# A nanobody against a CoA-binding domain-containing protein

The surface covered on the target, a CoA-binding domain-containing protein from Ruminiclostridium sufflavum, was made mostly of loops and helices, with nonpolar patches lying among charged side chains. The binder was a 122-residue nanobody (VHH). No binding measurements entered this work, and every structure and outcome was predicted.

Target sequence: MSGEKLLEEEMLEKRVWAVVGANQDPEKFGNRIYNKLKARGYEVYPVNPMYESIDGDKCYKDLSSLPVLPDVIDMVVSPKRGKAFIDEAASLGIRYIWLQPGTHDGGILKQIDELELQGVQACVLVALR

Starting binder sequence: QVQLVETGGGLVQAGGSLRLSCAASGNISGFILRGWYRQAPGKQRELVAAIFIDGQPLYADSVQGRFTISRDNAKNAVYLQMNSLTPEDTAVYFCNAERNADEDTFEFTSYWGQGTQVTVSS

In silico complex, binder last:
Amino acid sequence: MSGEKLLEEEMLEKRVWAVVGANQDPEKFGNRIYNKLKARGYEVYPVNPMYESIDGDKCYKDLSSLPVLPDVIDMVVSPKRGKAFIDEAASLGIRYIWLQPGTHDGGILKQIDELELQGVQACVLVALR
Amino acid sequence: QVQLVETGGGLVQAGGSLRLSCAASGNISGFILRGWYRQAPGKQRELVAAIFIDGQPLYADSVQGRFTISRDNAKNAVYLQMNSLTPEDTAVYFCNAERNADEDTFEFTSYWGQGTQVTVSS
Repeated sequence: MSGEKLLEEEMLEKRVWAVVGANQDPEKFGNRIYNKLKARGYEVYPVNPMYESIDGDKCYKDLSSLPVLPDVIDMVVSPKRGKAFIDEAASLGIRYIWLQPGTHDGGILKQIDELELQGVQACVLVALR
Repeated sequence: QVQLVETGGGLVQAGGSLRLSCAASGNISGFILRGWYRQAPGKQRELVAAIFIDGQPLYADSVQGRFTISRDNAKNAVYLQMNSLTPEDTAVYFCNAERNADEDTFEFTSYWGQGTQVTVSS
């Protein structure tokens, strides 16, 4: 089992997640991820500055406004949008970053390394089948 | 911008096979995912299969082991091989693709084909 696969398993054992890029549209990736995590019993907080609520749940504009500190940040936004959230996560002491497909590039990966965070490049929908 | 066109639908006996193809009008090799959805009469459109930019596939439970998604980046195409079909697979099948379209958007951009009918007779 590879080191990244072991890290994926470790992250999936964490209880509190934030989904950055959670979405109201059930045909969008961010909605599917948010609801999949909730259905599997995680404590999940949606983060998206575009929305006040998602499926009846309060949606937060940033990580700092969350009522609890998440263990894992599930990134479902472009690398450009993700840079600030990764900085915010680091400043709050959040160490685990789950990067969905399309959310990372060389800059994001370098940022994660420089901030000494622990990141994986994977899809929660695949990992939690 | 990008247009998706499905082909390969039709009428097939239960237990049979069909192969759906989706051709894009432009380069989709860099898109974050390509996929197939289906909508049966009176039901919500549901995900059938997706293939992510890294090549990893995802399947709905109802089709796991029977359907295979694949892609051809050079042809800007995505395919769905459907085996062991049952009448419950009867639906309009839609090609979908998503990309990280605009630096100013918080969401990925979705493109949809017009759909192709698959009918599975008993």

Numbering is sequential along each chain, rather than following an antibody scheme. All changes were made in the binder, and each trial was built on and compared with the parent sequence, meaning the best design up to that point.

## CDR2 and CDR3

With F52->Y and S110->Y in trial 1, the predicted affinity for the target fell sharply. In the parent, F52 of CDR2 rested against target F29, P101, C123 and V126, while S110 of CDR3 hydrogen-bonded to target K28. The variant could not be placed reliably, and the effects of the two tyrosines could not be separated.

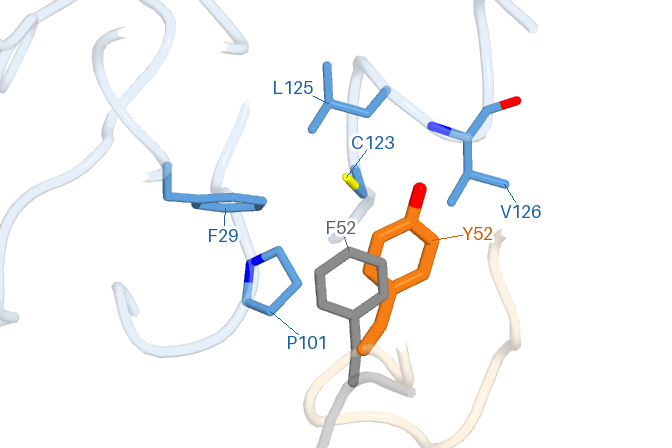
F52->Y near target F29, P101, C123 and V126, with the variant overlaid on the parent pose (old side chain gray, new orange, target residues blue). The close-ups each come from a single predicted structure, whose polar contacts are dashed; the text goes by what most predictions agree on, which may be fewer bonds.

Trial 2 introduced E98->M in CDR3, which greatly lowered the computed affinity. E98 had only grazed target E27, K28 and F29, yet the methionine variant had no dependable binding geometry. Such light contacts did not explain the loss, although the carboxylate may have supported the loop or complemented the nearby lysine.

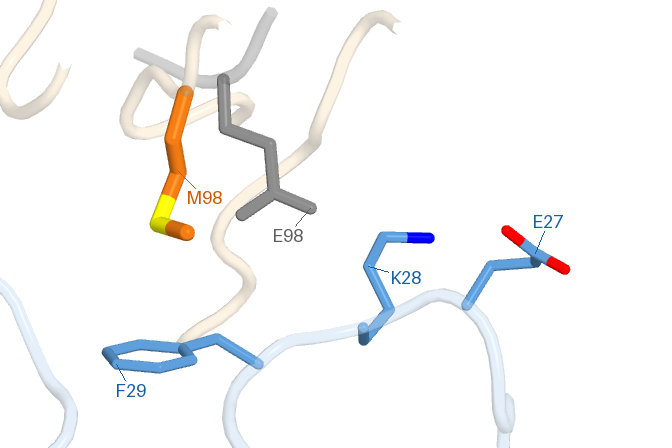
E98->M beside target E27, K28 and F29.

According to the prediction, F52->L with D104->L in trial 3 made the binder far worse at holding the target. The pair removed the aromatic ring from the patch around target F29 and altered a CDR3 residue hydrogen-bonded to the target at R81 through the backbone. No convincing complex emerged, and either change could have contributed.

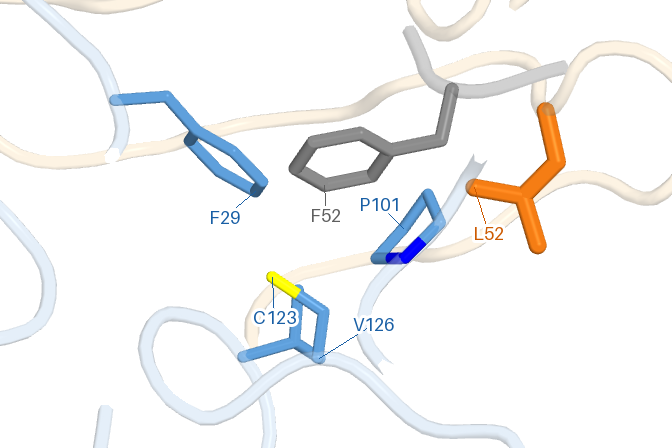
F52->L with target F29, P101, C123 and V126.

The P57->K variant of trial 4 was predicted to bind better and became the parent sequence. Both proline and lysine at this CDR2 position merely brushed target V126, so contacts did not account for the gain. Releasing the backbone constraint of proline may have helped the loop settle.

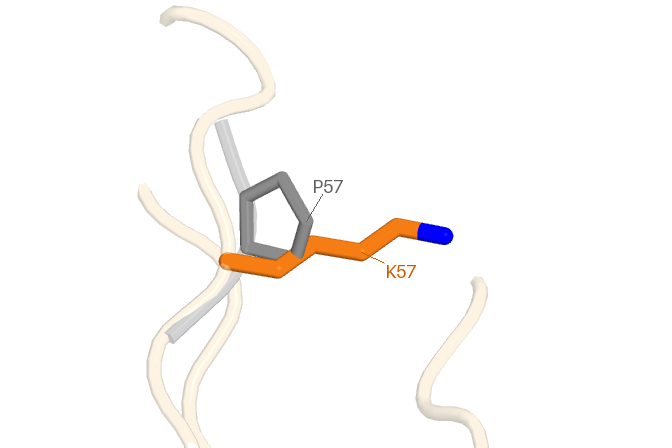
P57->K, with no target residue near enough to be drawn.

In trial 5, the binder bearing E103->S performed much like the parent in modelled binding and was not retained. In the parent, this CDR3 glutamate lay only lightly against target S78 and K80, and serine was similarly marginal near K80 and R81. The charge therefore appeared dispensable.

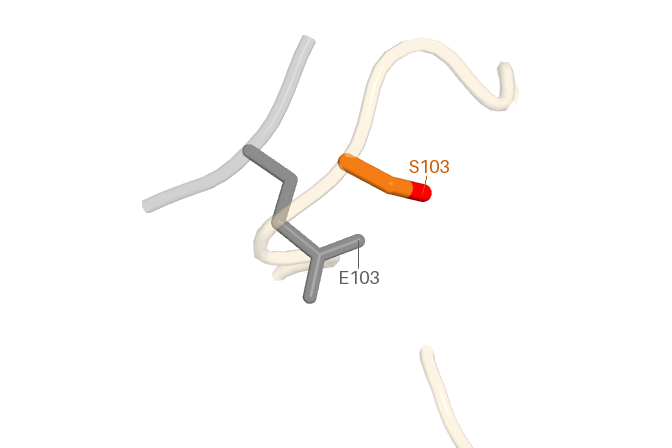
E103->S, with the parent overlaid on the new pose and no target residue near enough to be drawn.

With F52->L and L58->V in trial 6, the expected affinity dropped steeply. Both changes shrank nonpolar CDR2 side chains, one facing the target's F29 patch and the other lying on target L125. Poorer filling of this surface was a plausible cause, but the variant's placement was too uncertain to show it.

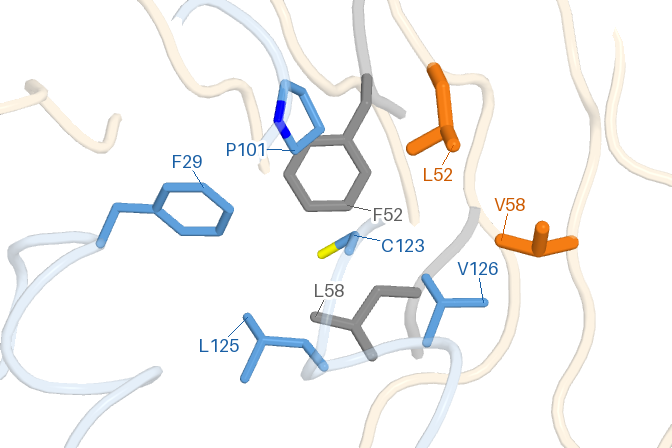
F52->L and L58->V with target F29, P101, C123, L125 and V126.

## The CDR3 loop and binder position 52

Trial 7 combined F52->Y with F106->W, which lowered the predicted affinity severely. F106 of CDR3 had occupied a pocket lined by target N48, P49, M50, V77, R81 and F85. No reliable pose was obtained, and because position 52 also changed, the result did not establish whether tryptophan could fit at 106.

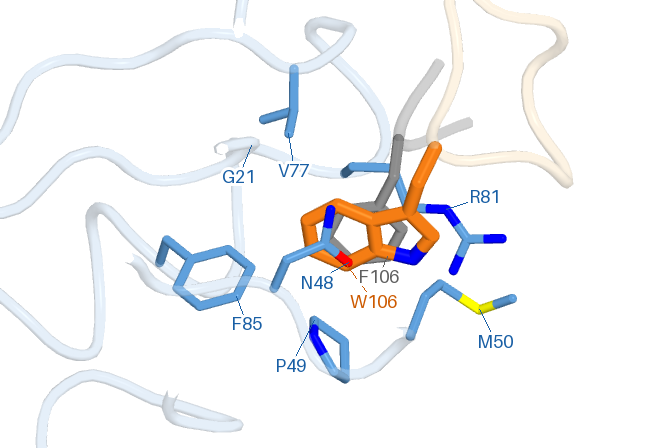
F106->W among target N48, P49, M50, V77, R81 and F85.

According to the prediction, S110->R in trial 8 left the binder worse at holding the target. Arginine exchanged the serine's hydrogen bond to target K28 for packing on that lysine and salt bridges to target D25 and E27. Binder E107 also paired with K28, but framework W112 lost its contact with E27. The exposed ion pairs apparently did not repay the disturbance caused by a larger side chain.

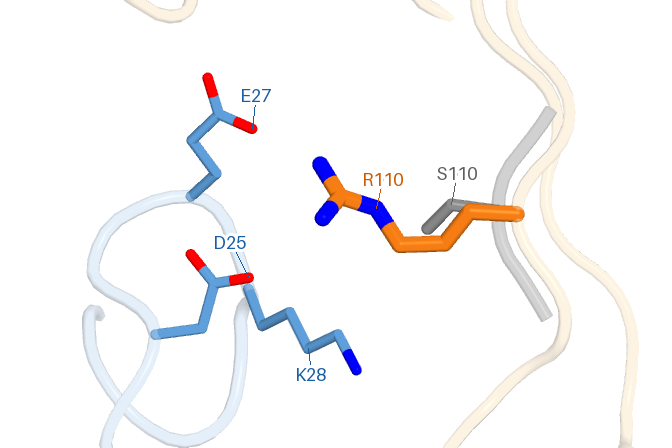
S110->R beside target D25, E27 and K28.

The variant of trial 9, F52->R with A101->M, was computed to bind far worse and could not be positioned with confidence. Binder A101 had made no persistent target contact, whereas arginine at 52 brought a charge to a nonpolar patch. That mismatch was the likelier cause, though it was not tested alone.

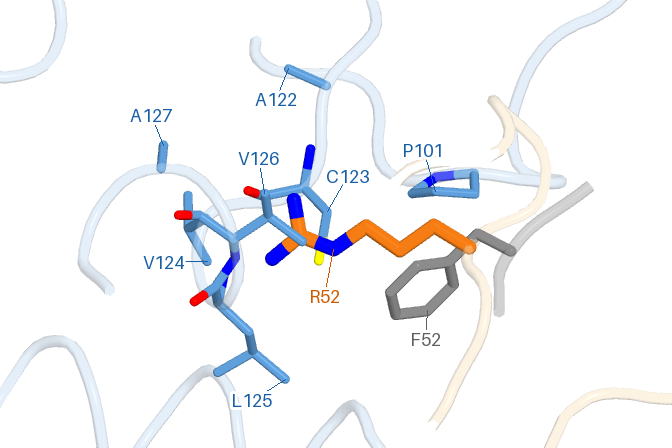
F52->R near target P101, C123, L125 and V126, with the variant overlaid on the parent pose.

In trial 10, the binder bearing F52->I and D104->E fell far below the parent in predicted binding. D104 had lain against target K80 and R81, forming a salt bridge with the latter. Glutamate kept the charge but lengthened its reach, while isoleucine replaced a flat ring with a branched chain. Without a trustworthy pose, their contributions remained unresolved.

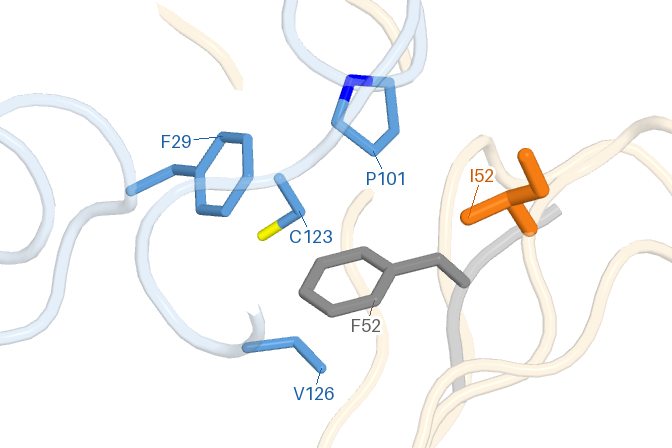
F52->I with target F29, P101, C123 and V126.

With D104->W and F106->Q in trial 11, the modelled affinity fell. The pose shifted, and W104 took over the pocket vacated by F106, leaving Q106 without lasting contact. Binder D102 supplied the salt bridge to target R81, but binder E107 lost its hydrogen bonds to target N23 and Y51, and framework L47 left target R32. The pocket seemed to favor a hydrophobic occupant even at the expense of neighboring contacts.

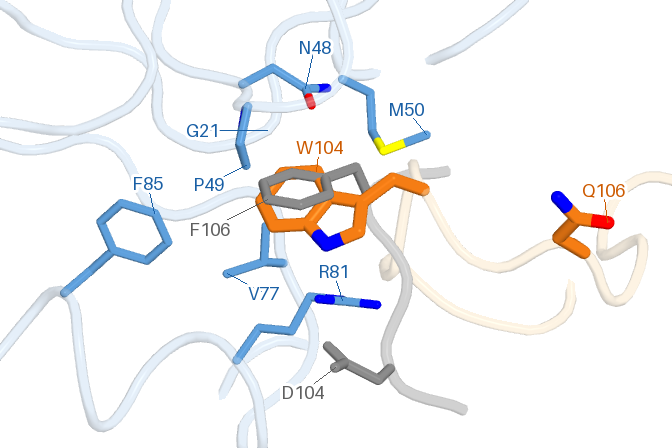
D104->W and F106->Q with target N48, P49, M50, V77, R81 and F85, the parent overlaid on the new pose.

## CDR2 and CDR1

Trial 12 introduced D54->N in CDR2, which raised the predicted affinity and was carried forward. Aspartate had scarcely reached target P101, whereas asparagine packed against it, as did binder I53. Binder Q56 gained contact with target A122 and a hydrogen bond to the backbone of target C123. A neutral amide is less costly to bury than a carboxylate, which may have let the loop sit closer.

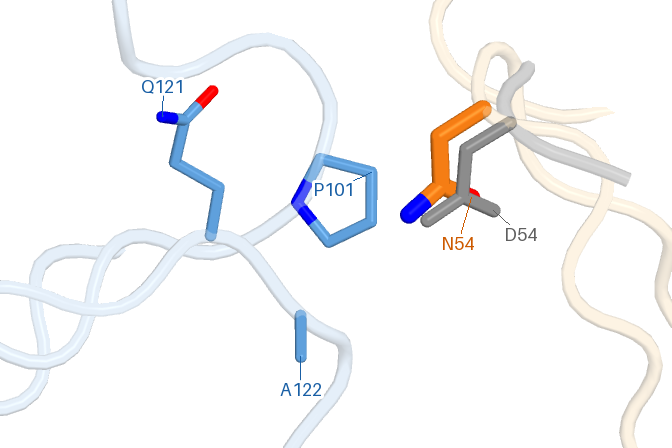
D54->N near target P101, Q121 and A122.

According to the prediction, F52->L alone in trial 13 made the binder far worse at holding the target. Phenylalanine had bridged target F29, P101 and C123, but leucine reached only C123. Binder I53 and N54 lost P101 and binder L47 lost F29, although binder I32 gained contact with P101. The ring thus appeared to organize the surrounding packing, consistent with the large predicted losses in every earlier variant that replaced it.

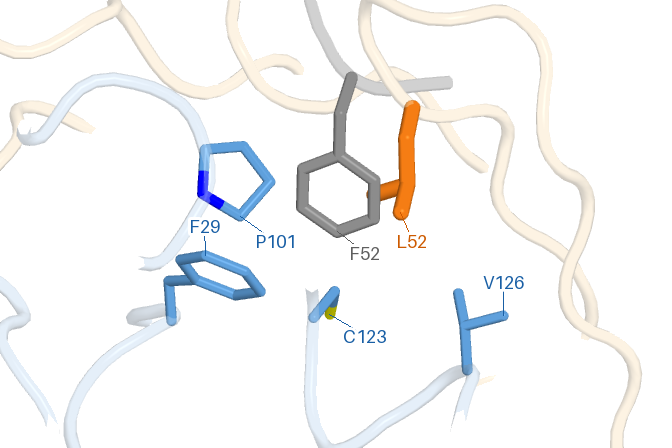
F52->L with target F29, P101, C123 and V126.

The I32->Y variant of trial 14 was expected to bind worse and was set aside. This CDR1 isoleucine had lain on target G102, whereas tyrosine lay on target P101, and binder F108 lost contact with target S78. The bulkier ring may have disturbed the seating of neighboring CDR3.

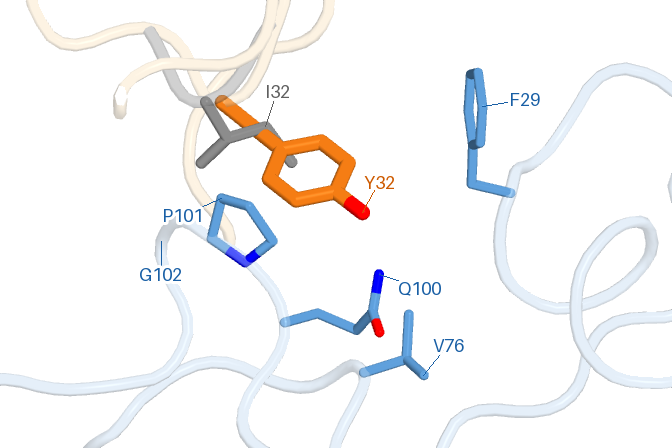
I32->Y near target F29, V76, P101 and G102.

In trial 15, the binder bearing Y59->D roughly matched the parent in computed binding and was not adopted. The CDR2 tyrosine had only skimmed target R129, and aspartate made no sustained contact. Placing an acid near an arginine did not by itself produce a salt bridge.

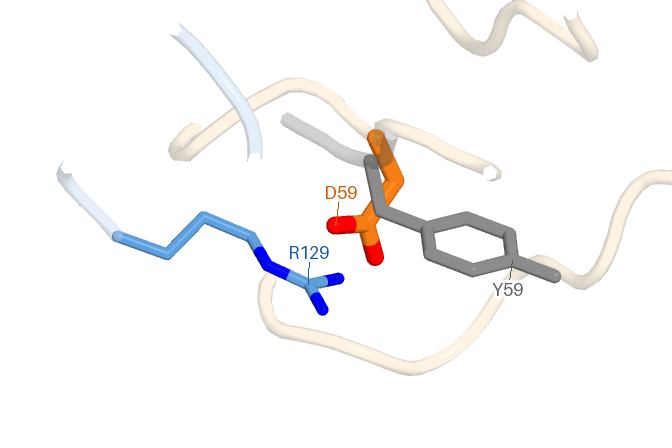
Y59->D near target R129.

## The pocket beside target R81 and the F29 patch

With A50->G and T105->R in trial 16, the predicted affinity declined. Glycine removed the CDR2 methyl group that had touched target F29. In CDR3, T105 had made little contact with target R81, while R105 formed a backbone hydrogen bond there, and binder N100 bonded to the backbone of target G102. Lost packing or repulsion between the arginines could have outweighed these gains.

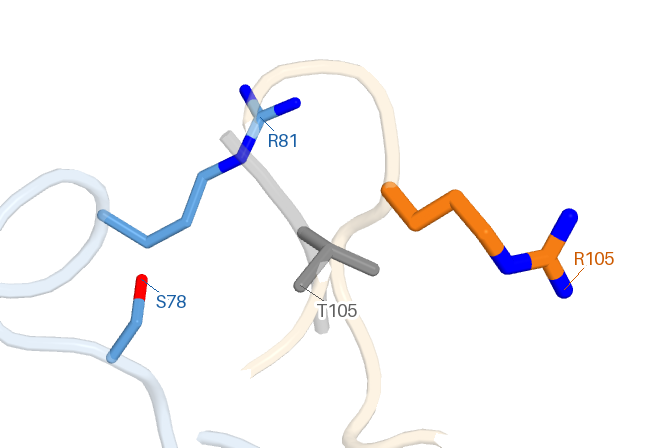
T105->R beside target S78 and R81.

Trial 17 introduced F106->M, which left the computed affinity about unchanged, so the parent was kept. Methionine contacted the same pocket residues as phenylalanine, and binder N100 again bonded to the backbone of target G102. A flexible hydrophobic chain could apparently stand in for the ring here.

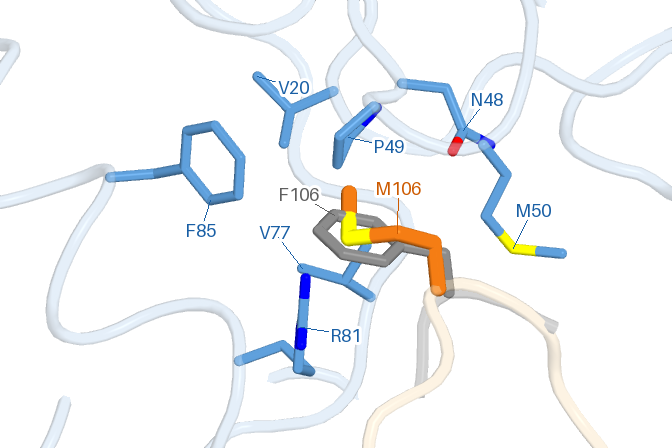
F106->M among target N48, P49, M50, V77, R81 and F85.

According to the prediction, T105->S with F106->Y in trial 18 made the binder better at holding the target, and both were retained. Tyrosine preserved the packing on target P49, M50, V77, R81 and F85, adding a hydrogen bond to R81 and a backbone hydrogen bond with target N48. S105 stayed peripheral, like threonine. The contacts pointed to the tyrosine, but neither change was tested separately.

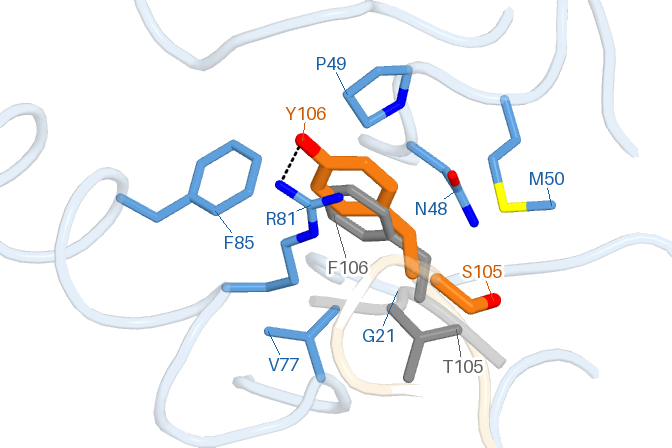
F106->Y and T105->S with target N48, P49, M50, V77, R81 and F85.

## The interface as a whole

The best design came from trial 18 and carried D54->N, P57->K, T105->S and F106->Y. It was predicted to bind far better than the starting nanobody, through a confidently modelled interface.

Final binder sequence: QVQLVETGGGLVQAGGSLRLSCAASGNISGFILRGWYRQAPGKQRELVAAIFINGQKLYADSVQGRFTISRDNAKNAVYLQMNSLTPEDTAVYFCNAERNADEDSYEFTSYWGQGTQVTVSS

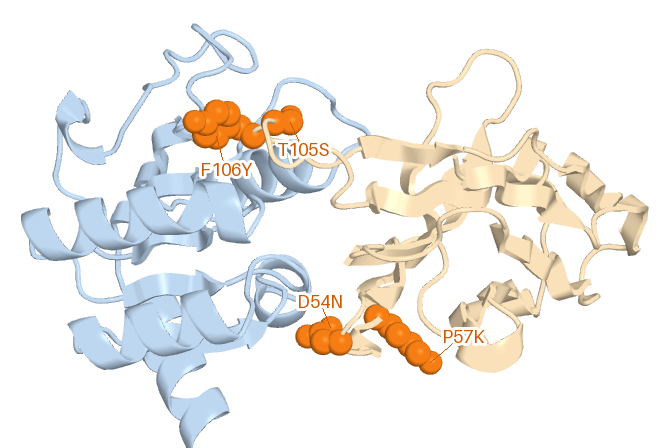
The final complex, with the target pale blue, the binder pale orange and side chains differing from the start as orange spheres.

The predictions favored two hydrophobic anchors on the binder. One was phenylalanine at 52, against target F29, P101 and C123, flanked by A50, L58 and a neutral N54. The other was a sizeable side chain at 106, in the pocket beside target R81, where phenylalanine and methionine were comparable and tyrosine, accompanied by S105, did best. Around these, the final model paired binder D104 with target K80 and R81, binder E107 with target K28, and framework R45 with target E27.

Lysine was preferred over proline at binder position 57, and glutamate over methionine at 98, while 59 and 103 tolerated the changes tried. The predictions argued against replacing F52, enlarging I32 or S110, shifting the hydrophobic anchor from 106 to 104, and adding salt bridges at the cost of existing packing.